Interviewer: What surface does this nanobody cover on its target, a DUF892 family protein from Flavobacterium sp.?

Designer: A mostly helical face, where a hydrophobic patch is bordered by charged and polar side chains. Every structure and binding outcome here is computed, not measured.

Interviewer: The target sequence is: MITTKNNQPNQNKTDNSFQKHIESKNCNAFLDELIDIYNSEKNLNVTLPEMIKNAHDTETEKALTTHLKFTQEHIKRLEDFFVSINQPVN

The starting nanobody, numbered sequentially rather than by an antibody scheme, is: QVQLQESGGGLVQAGGSLRLSCAASGSISSINIMGWYRQAPGKLRELVAAISSSDHTKYADSVKGRFTISRDNAKNTVYLQMNSLKAEDTAVYYCNARRITKRRIDNYWGQGTQVTVSS

Here is the predicted structure of the unmutated complex.
């Protein structure tokens, strides 16, 4: 006898909904922080090239170029993370 | 609002190739990531390939070397070239677009296109 389970996780029912709400709230706060960081890094990715172009000495240009490289690496890592998470149900 | 229009699925013999296309329209200026996910019967939906607005790509290990994601910014279209297809690639393939705004990720899905690889 197959009992079943197939269980589908129809988790729209009420079981576990309270626990999922608590976990979703903590995840949203963490995700909000990552989104803020991502948007700041994307803004720097746009502004740093102009600052590099306008740098008036080599040491400043080099420091800004290094910062741009780290900014781009951070963006890539955040995008890898966003690709990896389950999407909120729309 | 973003609408995704998929095309290119179908039936193909093992070893063959298909090219999927996904055209985005609507409020698309801030889409950060587009990609393809697939779901075979009885399995969870899984990433196949993604490409970001910075041209960073990511592939599932099972498709590396066989599939290539690319984009055409002028047409707001993302392509998945699928070569050397295998029976285990049979699935519904979904286009996905993500807009990352101030404090949320907006997530858009196409309706899916069936890819069937026969022996």
């Amino acid at each position: 006898m197959i009992t079943t389970k197939n269980n589908q996780p129809n988790q729209n029912k009420t079981d576990n909904s309270f626990q999922k709400h608590i976990e979703s709230k903590n995840c949203n706060a963490f995700l909000d922080e990552l989104i803020d960081i991502y948007n700041s890094e994307k803004n720097l990715n746009v502004t740093l090239p102009e600052m590099i172009k306008n740098a008036h000495d080599t040491e400043t240009e080099k420091a800004l170029t290094t910062h741009l490289k780290f900014t781009q690496e951070h963006i890539k890592r955040l995008e890898d993370f966003f690709v990896s998470i389950n999407q909120p149900v729309n | 609002q973003v609408q995704l229009q998929e095309s290119g699925g179908g039936l193909v013999q093992a070893g063959g190739s298909l090219r999927l296309s996904c055209a985005a329209s609507g409020s698309i200026s801030s889409i950060n990531i587009m990609g393809w996910y697939r779901q075979a019967p009885g399995k969870l939906r899984e990433l196949v390939a993604a490409i970001s607005s910075s041209d960073h790509t990511k592939y599932a290990d099972s498709v590396k070397g066989r599939f290539t994601i690319s984009r055409d910014n002028a047409k707001n279209t993302v392509y998945l070239q699928m070569n050397s297809l295998k029976a285990e690639d049979t699935a519904v393939y979904y286009c996905n677009a993500r807009r990352i705004t101030k404090r949320r990720i907006d997530n858009y899905w196409g309706q899916g296109t069936q890819v069937t690889v026969s022996s």

The first step is K58P in the binder's CDR2, where Lys58 rests against target Val83. Is that predicted to be favourable?

Designer: Yes, favourable, and it becomes the baseline. Pro58 also rests on Val83. Its nonpolar ring may suit that neighbour or stiffen the backbone, but the contacts don't explain the gain.

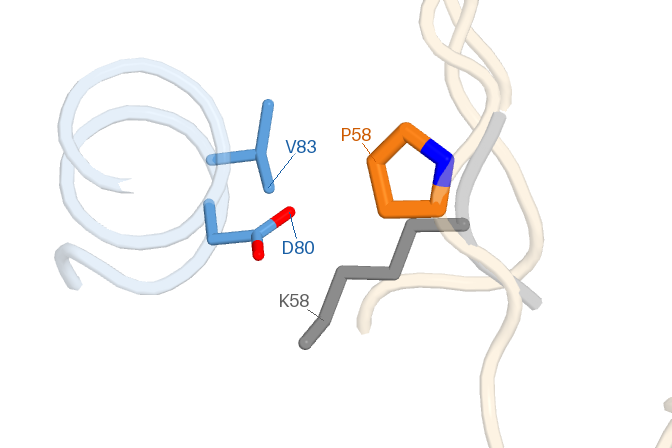
K58P near target Asp80 and Val83, with the old side chain gray, the new one orange and target residues blue. Throughout, dashed lines are the polar contacts of just the one model drawn; the discussion ignores those that don't recur across predictions.

Interviewer: Next is I33V+R98P. Ile33 in CDR1 touches target Glu79 and Val83, and Arg98 in CDR3 hydrogen-bonds to the backbone of target Phe82. Is predicted binding unchanged?

Designer: No, it drops sharply, and no reliable pose emerges. Valine is shorter and proline cannot donate that hydrogen bond, so either could be responsible.

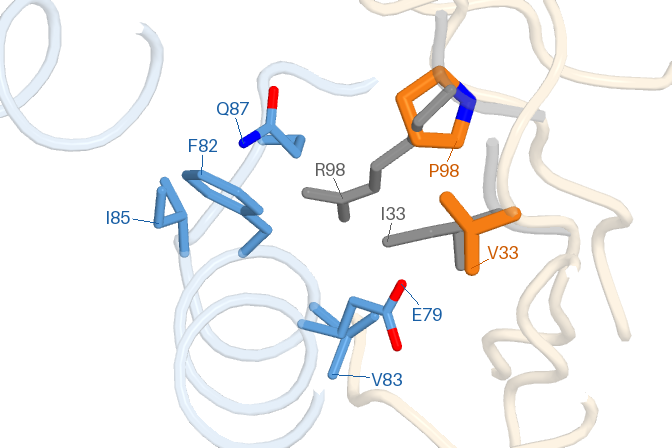
I33V+R98P overlaid on the earlier pose, near target Glu79, Phe82 and Val83.

Interviewer: Is I33V alone, shortening the side chain against Glu79 and Val83, expected to be deleterious?

Designer: Yes, severely, again without a trustworthy pose. One carbon fewer is enough, which suggests a close fit here and leaves R98P's own effect unknown. Ile33 stays.

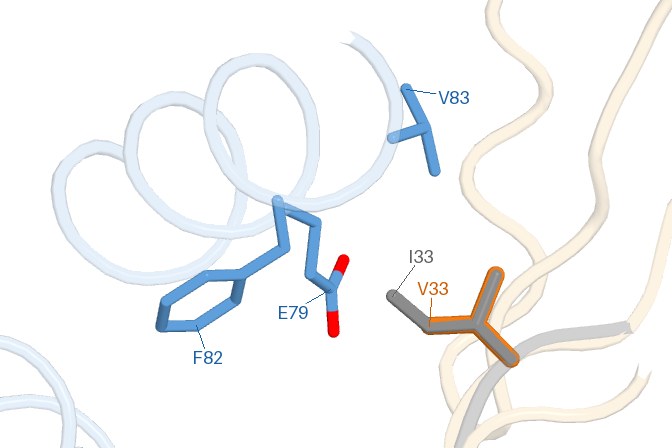
I33V overlaid on the earlier pose, near target Glu79, Phe82 and Val83.

Interviewer: In CDR3, Thr101 makes a backbone hydrogen bond to target Asn39, and Asn107 lies against target Gln87. Does the model favour or disfavour T101S+N107E?

Designer: It disfavours the pair. Glu107 hydrogen-bonds to target Asn86, and Arg98 picks up contact with Val83, but Ser101 only grazes target Ile35 and Asn39. The lost backbone bond may outweigh those gains, though neither substitution is isolated.

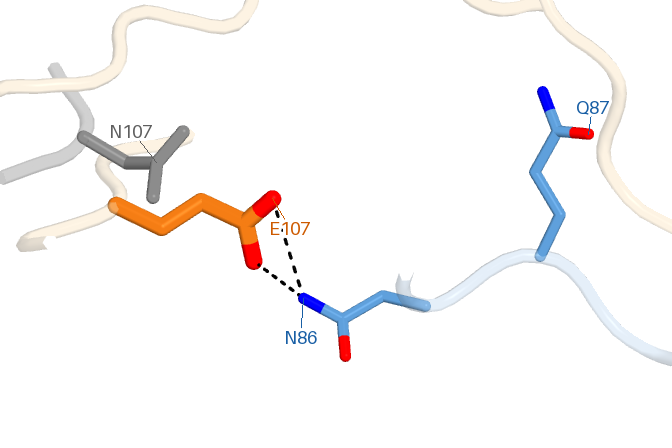
N107E beside target Asn86 and Gln87.

Interviewer: Ala50 in CDR2 just brushes target Val83. What is A50F likely to do to binding?

Designer: Likely diminish it. Phe50 reaches Glu79 and Val83, but the pose shifts. Despite new contacts elsewhere, binder Tyr37 loses its hydrogen bond to the Val83 backbone, and Thr101 loses its bond to Asn39. The ring seems too bulky, so Ala50 remains.

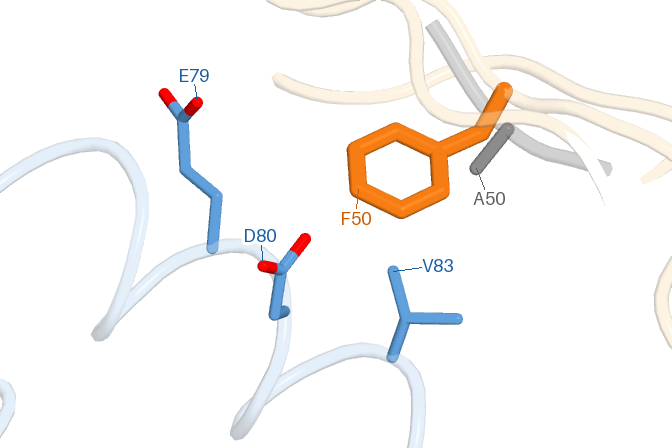
A50F beside target Glu79, Asp80 and Val83.

Interviewer: Ser53 in CDR2 hydrogen-bonds to target Lys42, while Thr101 holds Asn39 through its backbone. Is S53D+T101G a favourable change in the predictions?

Designer: Yes, and both join the baseline. Asp53 forms a salt bridge with Lys42, although it sits near the like charge of Glu79. Gly101 keeps the backbone bond, and binder Arg103 gains a salt bridge with target Asp32. The added charge pairing plausibly helps, but the credit can't be divided.

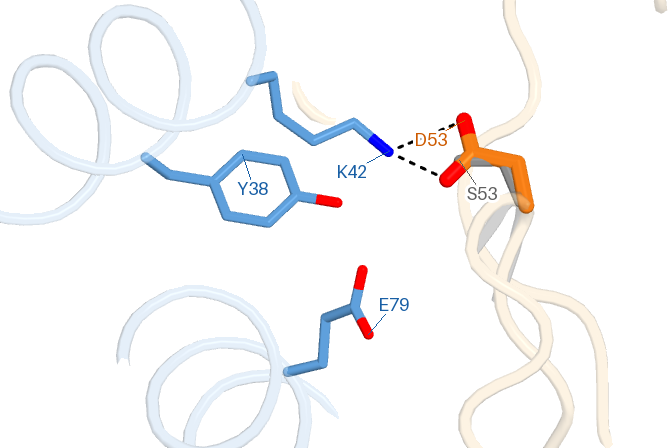
S53D near target Tyr38, Lys42 and Glu79.

Interviewer: D53E+G101N alters those same partners of Lys42 and Asn39. Does it leave modelled binding unchanged?

Designer: No, binding goes down. Glu53 keeps the salt bridge and avoids Glu79, but Asn101 hardly meets Ile35 and Asn39. Binder Ser54 also loses its hydrogen bond to Lys42, and Arg103 its bridge to Asp32. Those losses may outweigh the reduced repulsion.

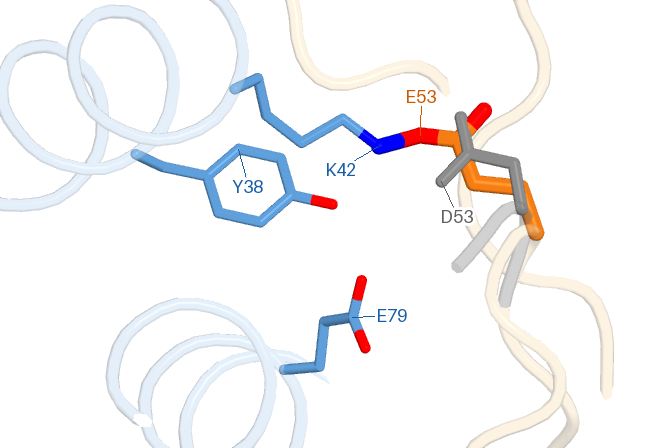
D53E near target Tyr38, Lys42 and Glu79.

Interviewer: Met34 in CDR1 has no lasting contact with the target. Is M34L predicted to be deleterious?

Designer: No, it is about neutral, and the baseline keeps methionine. Leu34 makes no lasting contact either, which probably explains the indifference. Binder Trp109 loses touch with Gln87 at little apparent cost.

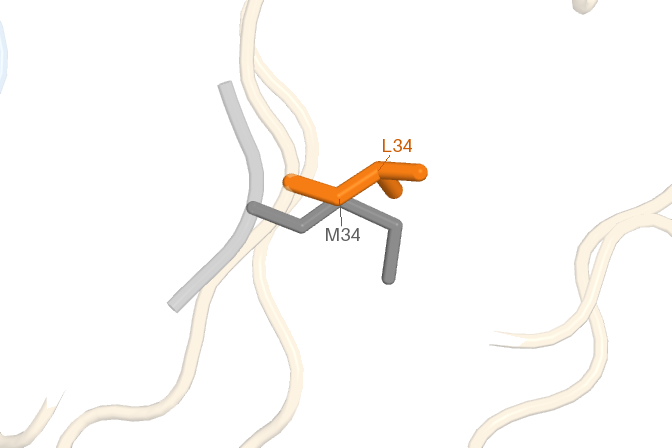
M34L, with no target residue close enough to draw.

Interviewer: Ser52 in CDR2 nestles against target Glu79 and hydrogen-bonds to it, and Asp53 pairs with Lys42. Do the predictions favour or disfavour S52T+D53Y?

Designer: They strongly disfavour it. Thr52 preserves serine's contacts, but Tyr53 merely leans on Lys42. Ser54 trades Lys42 for Glu79, and Ile33 loses contact with Glu79. I suspect the missing charge and added bulk at 53, though Thr52 may contribute.

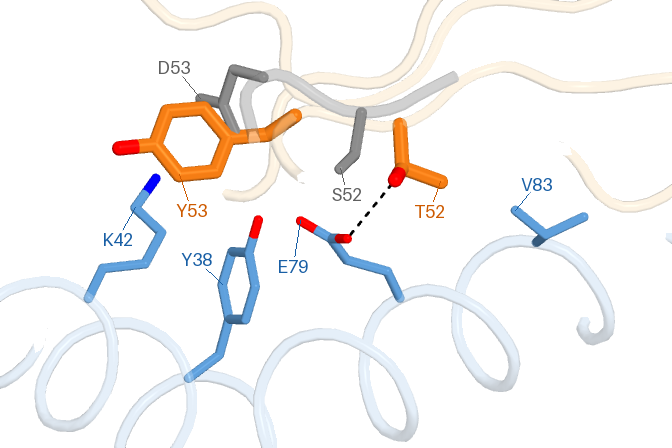
S52T+D53Y near target Tyr38, Lys42, Glu79 and Val83.

Interviewer: S52N+I100F changes that serine on Glu79 along with CDR3's Ile100, which sits in the target's patch around Tyr38 and Phe82. What is it likely to do to binding?

Designer: Likely diminish it greatly. No dependable pose appears, so there are no contacts to interpret. Both replacements are larger, and either might crowd the interface.

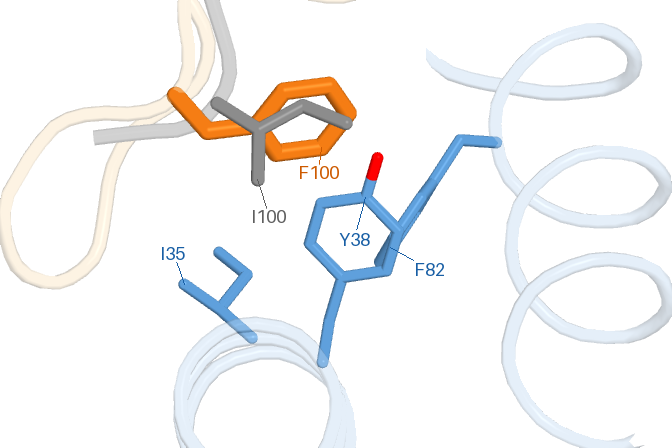
I100F overlaid on the earlier pose, near target Ile35, Tyr38 and Phe82.

Interviewer: Consider S52K+R98M. Ser52 holds Glu79, while Arg98 now touches Val83 and hydrogen-bonds to the backbones of target Phe82 and Ile85. Is the change computed to be favourable?

Designer: No, unfavourable, and the binder docks differently. Lys52 finds no stable partner, despite carrying the charge opposite to Glu79's, and Met98 lands on target Leu34 and Phe81. Removing two polar anchors together may release the original pose.

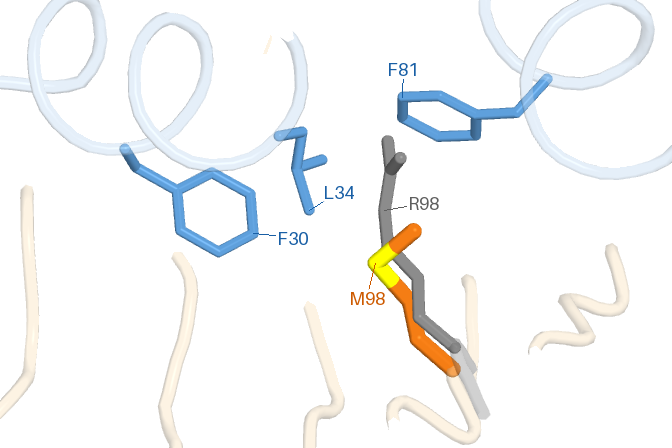
R98M near target Phe30, Leu34 and Phe81, with the old binder overlaid on the new pose.

Interviewer: Does I33W, at the isoleucine against Glu79 and Val83, leave predicted binding unchanged?

Designer: No, it falls steeply. Trp33 keeps both contacts and adds Phe82, but Arg103's salt bridge with Asp32 gives way to simple contact. Since valine also fares badly, this spot seems to need isoleucine's size and shape.

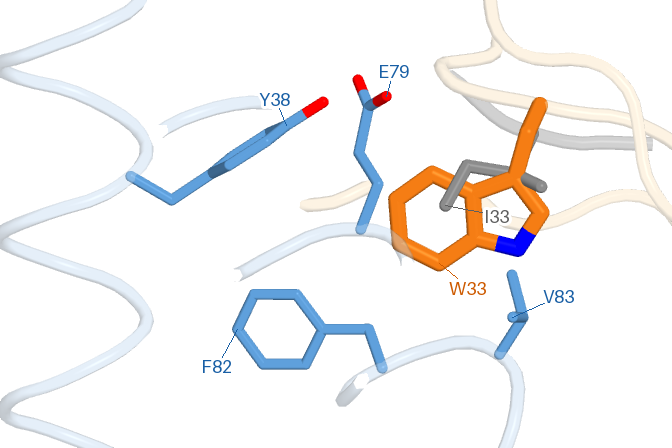
I33W among target Tyr38, Glu79, Phe82 and Val83.

Interviewer: In CDR3, Arg98 engages Phe82, Val83 and Ile85, while Arg104 only skims target Ile35. Is R98K+R104K expected to be deleterious?

Designer: No, it is advantageous, and both enter the baseline. Lys98 stays against Val83 and hydrogen-bonds to Asn86 in place of those backbones. Lys104 still skims Ile35, and Arg103 gains packing against Asp32. The slimmer positive side chain may fit better at 98, but neither substitution appears alone.

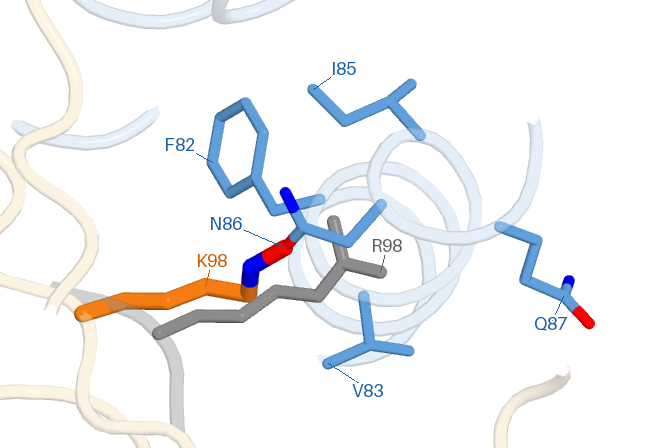
R98K near target Phe82, Val83, Ile85 and Asn86.

Interviewer: Ile105 in CDR3 lies against target Ile35 and Phe82. Does I105L favour or disfavour modelled binding?

Designer: Neither, it seems, so isoleucine stays. Leu105 keeps Phe82 and lets go of Ile35, suggesting that this part of the patch tolerates another nonpolar shape.

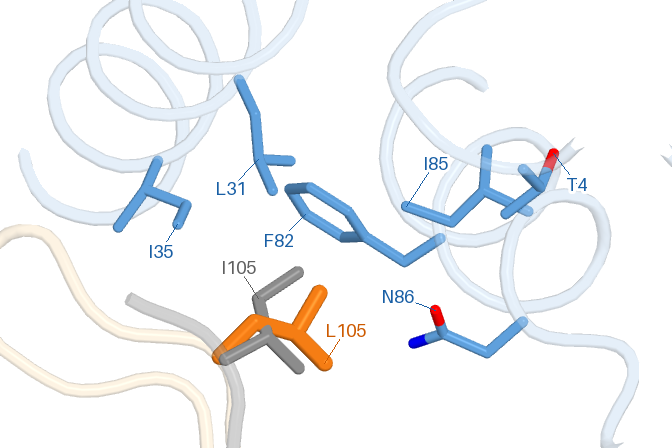
I105L near target Leu31, Ile35 and Phe82.

Interviewer: Gly101 bonds to Asn39 through its backbone. What is G101Q likely to do to binding?

Designer: Likely nothing much, and the baseline stands. Gln101 retains the bond, as threonine and glycine do, whereas the poorer variants carrying serine or asparagine lack it. The bond may matter more than side-chain size.

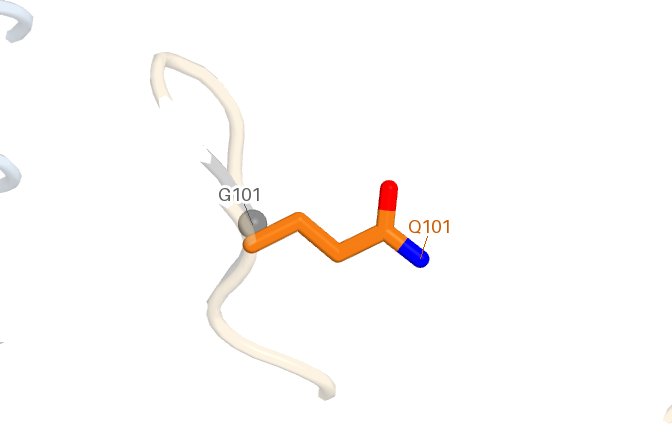
G101Q, with no target residue close enough to draw.

Interviewer: Ile100 rests on target Tyr38 and Phe82. Is I100P predicted to be a favourable change?

Designer: No, unfavourable. Pro100 touches only Tyr38. Binder Asn32 gains a hydrogen bond to that tyrosine, but the bonds from Gly101 to Asn39 and Ser54 to Lys42 disappear. Proline probably covers less of the patch and constrains the loop.

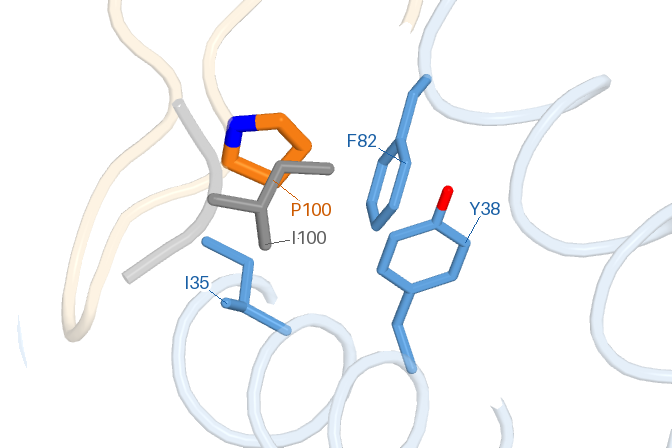
I100P near target Ile35, Tyr38 and Phe82.

Interviewer: Which design comes out best overall?

Designer: The one carrying S53D+K58P+R98K+T101G+R104K. Its predicted binding is far better than the starting nanobody's, with a confidently modelled interface.

Its sequence is: QVQLQESGGGLVQAGGSLRLSCAASGSISSINIMGWYRQAPGKLRELVAAISDSDHTPYADSVKGRFTISRDNAKNTVYLQMNSLKAEDTAVYYCNAKRIGKRKIDNYWGQGTQVTVSS

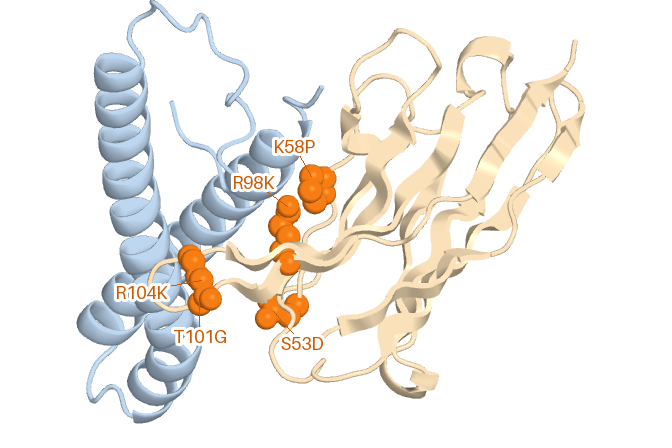
The final complex, with the target pale blue, the binder pale orange and side chains that differ from the start as orange spheres.

Interviewer: What does this target want from a binder?

Designer: The predictions favour aliphatic cover of the target's Ile35, Tyr38, Phe82 and Val83: isoleucine at binder positions 33 and 100, isoleucine or leucine at 105, and proline at 58. Framework Tyr37 and Leu47 also engage Val83.

Around that patch, they favour polar partners. Binder Ser52 meets target Glu79, Asp53 and Ser54 meet Lys42, His56 meets Asp80, Lys98 meets Asn86, and Arg103 meets Asp36. The backbone at 101 should reach Asn39.

They argue against shrinking Ile33, putting large rings at 33 or 50, or placing proline at 100. Enlarging Ser52 or replacing Asp53 also looks risky, though that evidence comes only from paired substitutions.